Client: The target is a bacterial phospholipase, with this sequence: MTLNLRLPNREGARPETTRPTPADPHPHTQRSQNAPPALQEQLVARAATLPGVRVADSLVSVPGARAFHLDAALAVGPPGAFQRGTEFAHVHPAYDGSLHLTLPPEVYQKVLSAQWGEPHPISGTMMVFGPRDDDELETVWQILAISYRYAAGQAPVAPRP

The starting minibinder is: MDKFKLKLYLRNMLKYFTEDYKELKEKGEDKEAKEYAEVIREVRKALKGNKESAEKIEKLING

Predicted structure:
């Protein structure tokens, strides 16, 4: 049984991103249509209210990224729910405002199909484009909340075999 | 890096760098396309079990 997640298709053109290249395999940055700083702060503030979430430096991203680490006692999701340690997601610095986060496979495909993100070309971690307005903030929050539930071992779907 | 994670990265690189390579060739960016072709070749060798190629790619990713 699939999740009852209904994502609206993201409107407008796909954002420009800087992606890993053979010469420089590290950058994955949203370069256009960036979230206003106020919306980035609202997203971080909401994530900080989730039980067991600590906002701290990212173990995997660039300086200035704000990562969401889950308390070890609560971090009982599968290994694929974590990028490093108990970090399940982060928000890139303000000039970017996109997120990298982990998702259950079926949600990963829905996010991709609805054009809310793109894979990191090496790690496969979903980049979710930053929200441009209040409606998009709610959608991106929904996606981030699913990433949290995945890391916390909270199955958002019916039992699986 | 463990072997499962490295294999996942190699498969992703093969897919996405090949897409970039094709786009660069269509645009006539031959110099940049050559850089992609060289890495793609090493990725293919690593996926086939070549240890030297796997080490080269892992160093590239982690360096």
């Amino acid at each position: 049984m699939t999740l009852n997640l209904r994502l609206p298709n993201r409107e407008g053109a796909r954002p420009e991103t800087t992606r890993p290249t053979p010469a420089d395999p590290h950058p994955h940055t949203q370069r256009s249509q960036n979230a206003p700083p106020a919306l980035q702060e609202q997203l971080v503030a909401r994530a900080a209210t989730l039980p067991g979430v600590r906002v701290a430096d990212s173990l995997v991203s660039v300086p200035g990224a704000r990562a969401f680490h889950l308390d070890a006692a609560l971090a009982v999701g599968p290994p694929g729910a974590f990028q490093r340690g108990t970090e399940f997601a982060h928000v890139h610095p303000a000039y970017d405002g996109s997120l990298h986060l982990t998702l259950p496979p079926e949600v990963y495909q829905k996010v991709l199909s609805a054009q809310w993100g793109e894979p990191h070309p090496i790690s496969g971690t979903m980049m979710v484009f930053g929200p441009r307005d209040d409606d998009e903030l709610e959608t991106v929050w929904q996606i981030l909340a699913i990433s949290y539930r995945y890391a916390a071992g909270q199955a958002p779907v019916a039992p699986r075999p | 890096m463990d072997k499962f994670k490295l294999k996942l990265y190699l498969r992703n690189m093969l897919k996405y760098f090949t897409e970039d390579y094709k786009e660069l060739k269509e645009k006539g960016e031959d110099k940049e396309a050559k850089e992609y072709a060289e890495v793609i070749r090493e990725v293919r060798k690593a996926l086939k079990g070549n240890k030297e190629s796997a080490e080269k790619i892992e160093k590239l990713i982690n360096g």

Consultant: All structures and effects on binding here are computational judgments, drawn from how a prediction model rates the interface, and none is measured.

Client: What happens on mutating the binder's asparagine 12 to phenylalanine?

Consultant: The variant ranks worse than the starting design. Asn12, in the first helix, rests against the target's Ile122 and hydrogen bonds to its backbone. Phenylalanine cannot make that bond and lies against the target's Ser123 and Gly124 instead. Elsewhere, the binder's Asp20 gains a salt bridge to the target's Arg19, while its Phe17 and Glu35 lose touch with the target's Pro20 and Pro22, respectively.

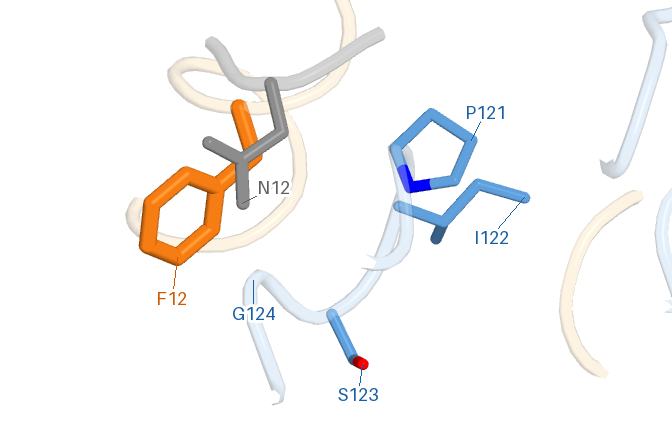
Asparagine 12 to phenylalanine beside target residues Pro121 to Gly124, with the old side chain gray, the new one orange and the target's residues blue. Dashes in these pictures mark polar contacts in a single prediction; only those that persist from model to model count as bonds in the text.

Client: And asparagine 12 to isoleucine?

Consultant: Predicted binding is sharply reduced, and the model cannot place the binder reliably. Isoleucine is close to asparagine in size but has no polar group, so the missing bond to the target's Ile122 is a plausible cause.

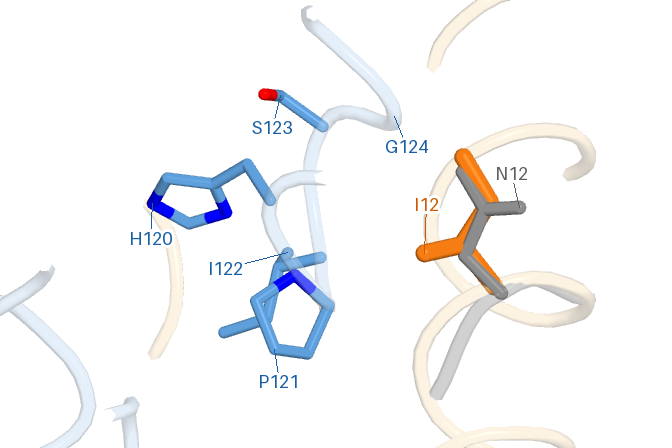
Asparagine 12 to isoleucine, overlaid on the incumbent's pose near target residues His120 to Gly124.

Client: How does tyrosine 16 to glutamate fare?

Consultant: It ranks far worse, with no dependable binding arrangement. The binder's Tyr16, also in the first helix, lies against the target's Pro119 and Pro121. Aromatic rings stack well on prolines, whereas a carboxylate would probably give up water there and get little in return.

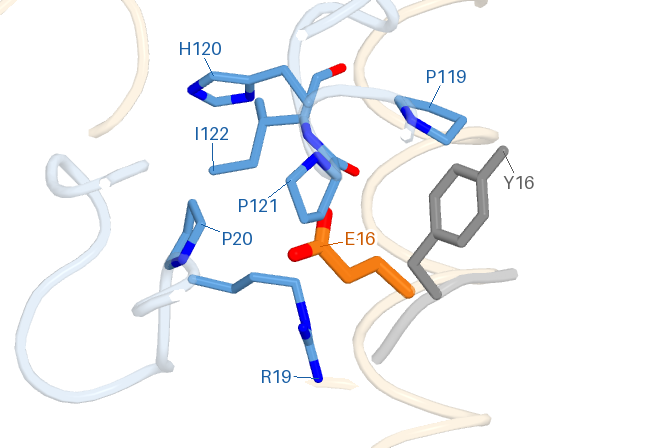
Tyrosine 16 to glutamate, overlaid on the incumbent's pose near the target's Arg19, Pro20 and Pro119 to Ile122.

Client: What about tyrosine 36 to lysine?

Consultant: This greatly reduces predicted binding and leaves the binder's position uncertain. Tyr36 reaches from the second helix to the target's Thr21 and Pro22, in a proline-rich loop. A flexible, charged lysine likely cannot replace the flat face of the ring.

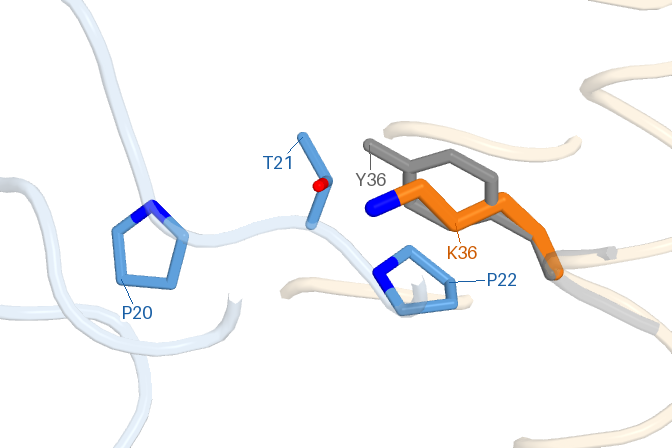
Tyrosine 36 to lysine, overlaid on the incumbent's pose near the target's Pro20, Thr21 and Pro22.

Client: Suppose the charge is negative: tyrosine 36 to glutamate?

Consultant: That also ranks far worse, and no credible complex emerges. Since both charges fare badly, I infer that the trouble is losing the ring against the target's Thr21 and Pro22, or putting any charge there.

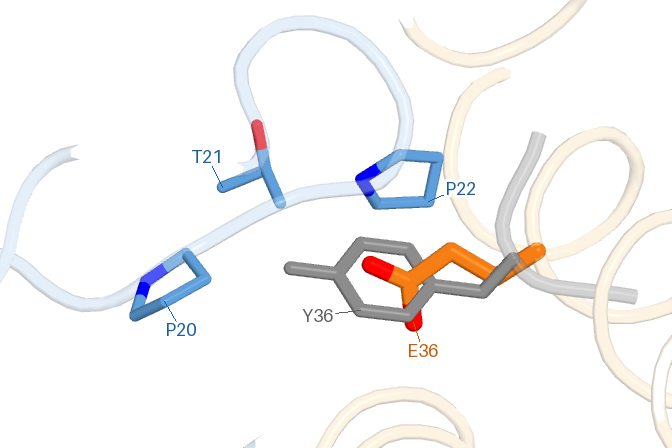
Tyrosine 36 to glutamate, superimposed on the incumbent's pose beside the target's Pro20, Thr21 and Pro22.

Client: What does tyrosine 16 to aspartate do?

Consultant: Predicted binding is much reduced, again without a trustworthy placement. Aspartate brings glutamate's charge on a shorter side chain, so it seems no better suited to covering the target's Pro119 and Pro121. It also tends to destabilize helices.

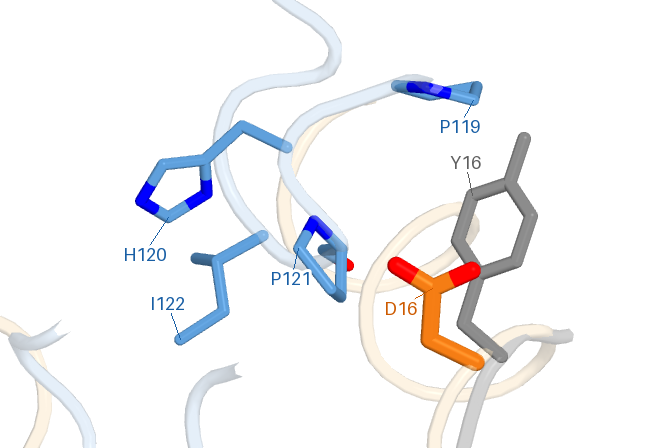
Aspartate in place of tyrosine 16, superimposed on the incumbent's pose beside target residues Pro119 to Ile122.

Client: How about isoleucine 61 to glutamine?

Consultant: The variant ranks far worse, and how it would dock is unclear. Ile61, in the binder's third helix, joins Tyr9, Asn12 and Met13 of the first in surrounding the target's Ile122. A polar amide probably disrupts this largely hydrophobic cluster.

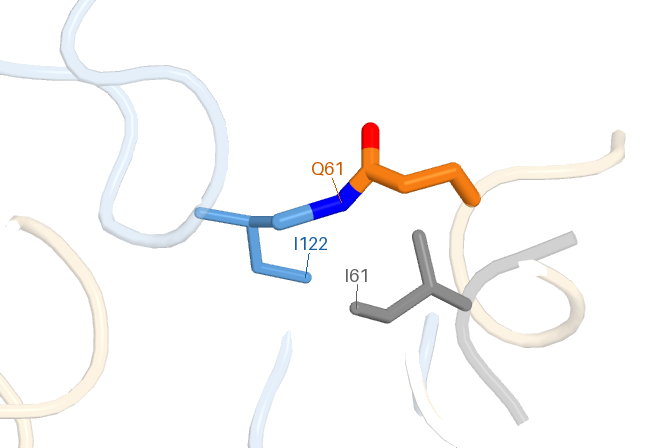
Isoleucine 61 to glutamine, shown with the target's Ile122.

Client: And phenylalanine 17 to leucine?

Consultant: It ranks far worse too, with no settled position on the target. Phe17, in the first helix, spans the target's Pro20, Thr21 and Pro22. Leucine is also hydrophobic, which suggests that the ring's size or flatness matters here.

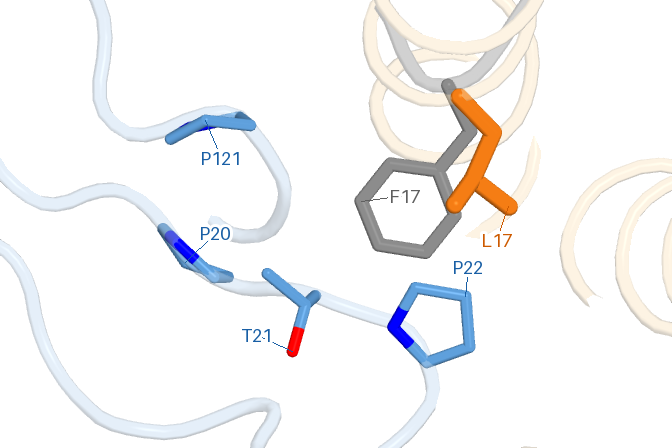
Phenylalanine 17 to leucine, overlaid on the incumbent's pose near the target's Pro20 to Pro22 and Pro121.

Client: What comes of glutamate 35 to tyrosine?

Consultant: Predicted binding is heavily reduced, and the model finds no convincing fit. Glu35, in the second helix, touches the target's Pro22. A ring might be expected to suit a proline, so that contact does not explain the result.

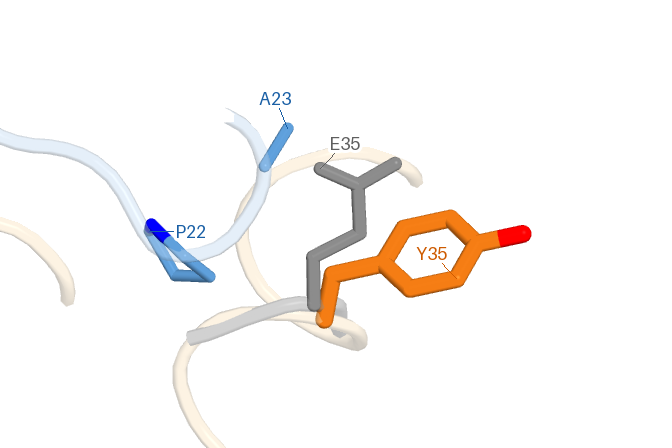
Glutamate 35 to tyrosine, overlaid on the incumbent's pose near the target's Pro22 and Ala23.

Client: What about phenylalanine 17 to threonine?

Consultant: This ranks far worse, leaving the complex poorly defined. Threonine is smaller and more polar than leucine, and presumably neither can cover the target's Pro20 to Pro22 as the ring does.

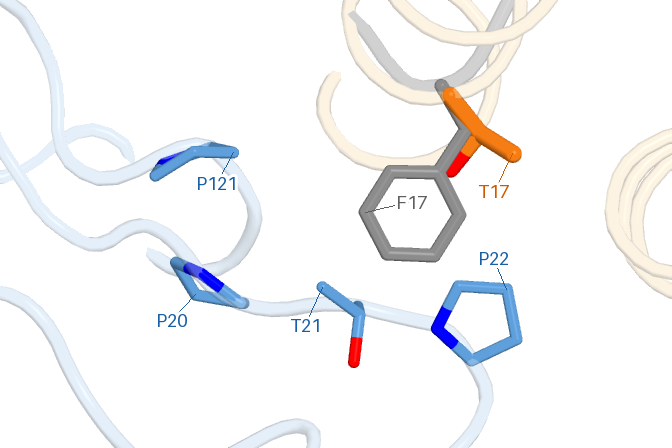
Threonine in place of phenylalanine 17, superimposed on the incumbent's pose beside the target's Pro20 to Pro22 and Pro121.

Client: How does asparagine 12 to serine compare?

Consultant: It ranks far worse and yields no reliable docking. Serine can hydrogen bond, but may be too short to reach the backbone of the target's Ile122. Together, the three substitutions here suggest a need for both asparagine's polarity and its reach. The starting design is still the incumbent.

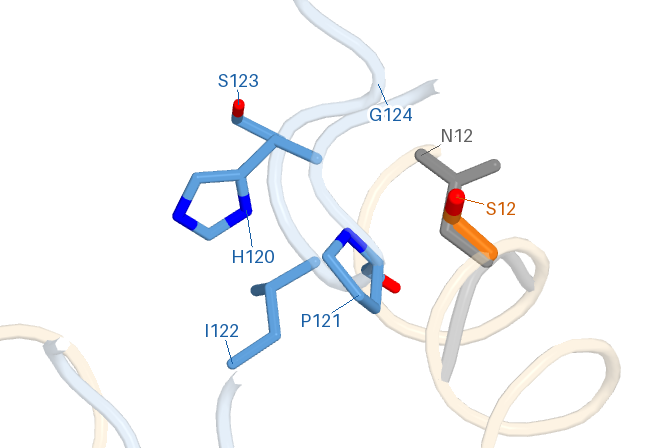
Asparagine 12 to serine, overlaid on the incumbent's pose near target residues His120 to Gly124.

Client: And leucine 60 to tyrosine?

Consultant: Predicted binding is improved, so this variant becomes the incumbent. Leu60, in the third helix, touches only the target's Pro25. Tyrosine keeps that contact, extends to Pro22 and hydrogen bonds to the backbone of Thr21. A ring tipped with a hydroxyl seems well matched to a loop offering both prolines and accessible backbone.

Other contacts shift too. The binder's Asp20 forms a salt bridge with the target's Arg19, its Phe17 lets go of Thr21 and Pro22, and its Tyr36 leaves Thr21.

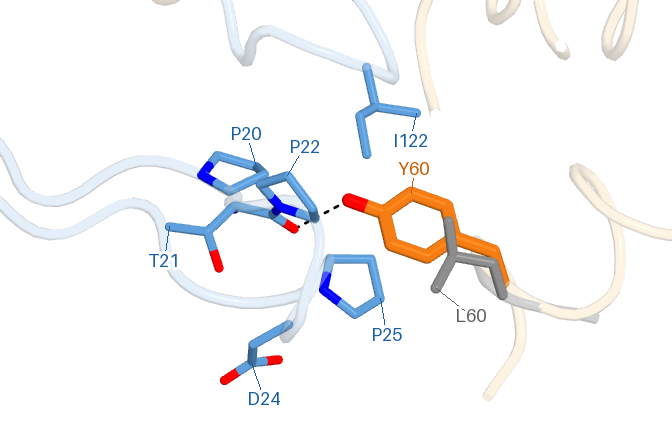
Leucine 60 to tyrosine among the target's Pro20 to Pro22, Asp24, Pro25 and Ile122.

Client: With Tyr60 in place, what does tyrosine 9 to glutamine do?

Consultant: It ranks far worse than the new incumbent. Tyr9, in the first helix, lies across the target's Ile122 and Ser123, while glutamine reaches only Ile122. The binder's Ile61 gains a backbone hydrogen bond to the target's His26, but this apparently cannot make up for losing the broad aromatic surface.

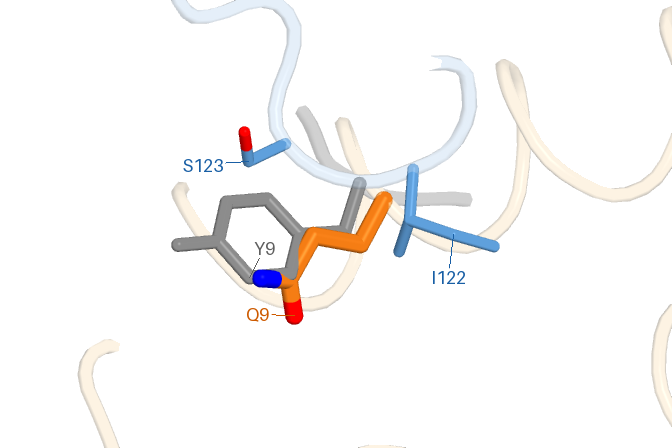
Tyrosine 9 to glutamine beside the target's Ile122 and Ser123.

Client: What about aspartate 20 to asparagine?

Consultant: Predicted binding is greatly reduced, and the binder's placement becomes doubtful. Asp20, in the first helix, pairs with the target's Arg19 in the incumbent. Asparagine has nearly the same shape without the charge, which points to the salt bridge as important. That bridge also appears in the lower-ranked Phe12 variant, though, so it is no guarantee on its own.

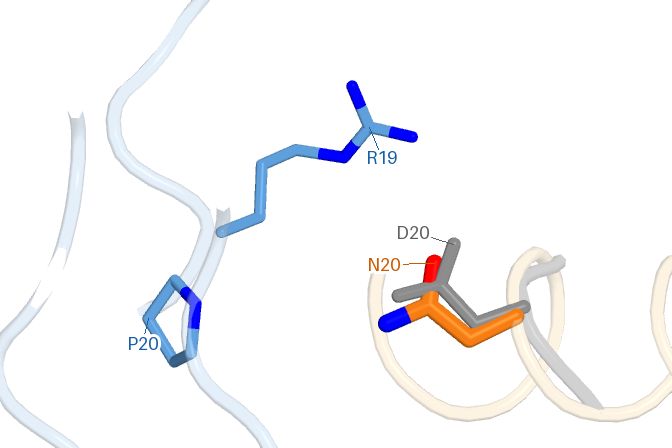
Aspartate 20 to asparagine, overlaid on the incumbent's pose near the target's Arg19 and Pro20.

Client: How does glycine 63 to glutamine fare?

Consultant: It ranks better and takes over as the incumbent, retaining Tyr60. Gly63, the binder's C-terminal residue, offers only a backbone hydrogen bond to the target's His26. Glutamine keeps this, leans on Pro25 and hydrogen bonds to the backbone of Ala23. The binder's Tyr60 also picks up the target's Asp24. The gain plausibly comes from a long, polar side chain reaching loop backbone that glycine cannot.

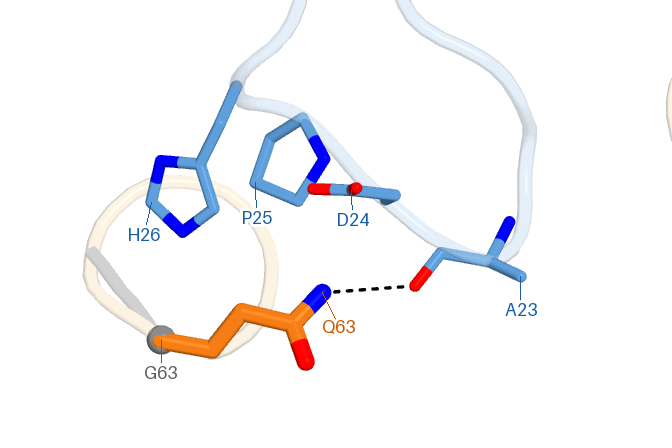
Glycine 63 to glutamine alongside target residues Ala23 to His26.

Client: And tyrosine 16 to valine?

Consultant: Predicted binding is reduced, so the incumbent stays. Valine still touches the target's Pro121 but loses Pro119. The binder's Ile61 also parts from the target's Ile122, while its Glu19 gains a salt bridge to Arg19. The setback is milder than with the acidic residues, although those are compared with the starting design. A small nonpolar group seems to do part of the ring's job.

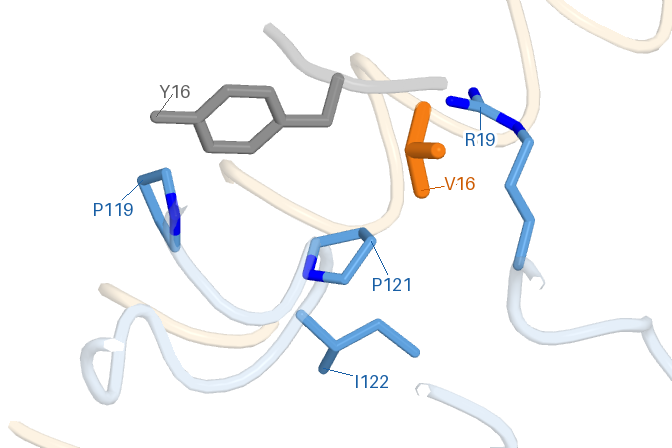
Tyrosine 16 to valine near the target's Arg19, Pro119, Pro121 and Ile122.

Client: Which design comes out best overall?

Consultant: The one combining leucine 60 to tyrosine with glycine 63 to glutamine. It ranks far better than the start, and its interface is predicted with confidence. Its sequence is: MDKFKLKLYLRNMLKYFTEDYKELKEKGEDKEAKEYAEVIREVRKALKGNKESAEKIEKYINQ

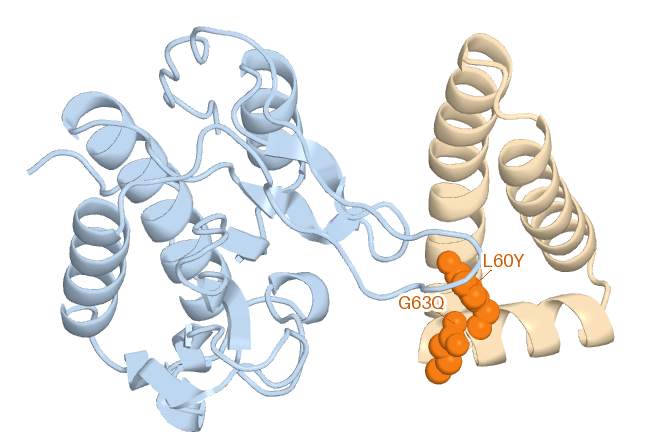
The final complex, with the target pale blue, the binder pale orange and the side chains that differ from the start as orange spheres.

Client: So what does this target want from a binder?

Consultant: The predictions favor gripping two proline-rich stretches of the target, Arg19 to His26 and Pro119 to Gly124. At the latter, they favor the binder's Tyr16 across Pro119 and Pro121, Tyr9 over Ile122 and Ser123, hydrophobic Ile61 against Ile122, and Asn12 bonding to that residue's backbone. The binder's Met13 also touches Ile122, but is never varied.

Along the other stretch, they favor the binder's aromatic Phe17 on Pro20 and Tyr36 on Pro22, with negatively charged Asp20 facing Arg19. Its Glu35 and the untested Val39 also meet Pro22. Both improvements come on this loop, from Tyr60 and Gln63, side chains that lie against proline while hydrogen bonding to backbone.

The predictions argue against swapping the interface rings for smaller, polar or charged groups, replacing Asn12, making position 61 polar or neutralizing Asp20. Nor is a ring welcome everywhere: at binder positions 12 and 35, it reduces predicted binding.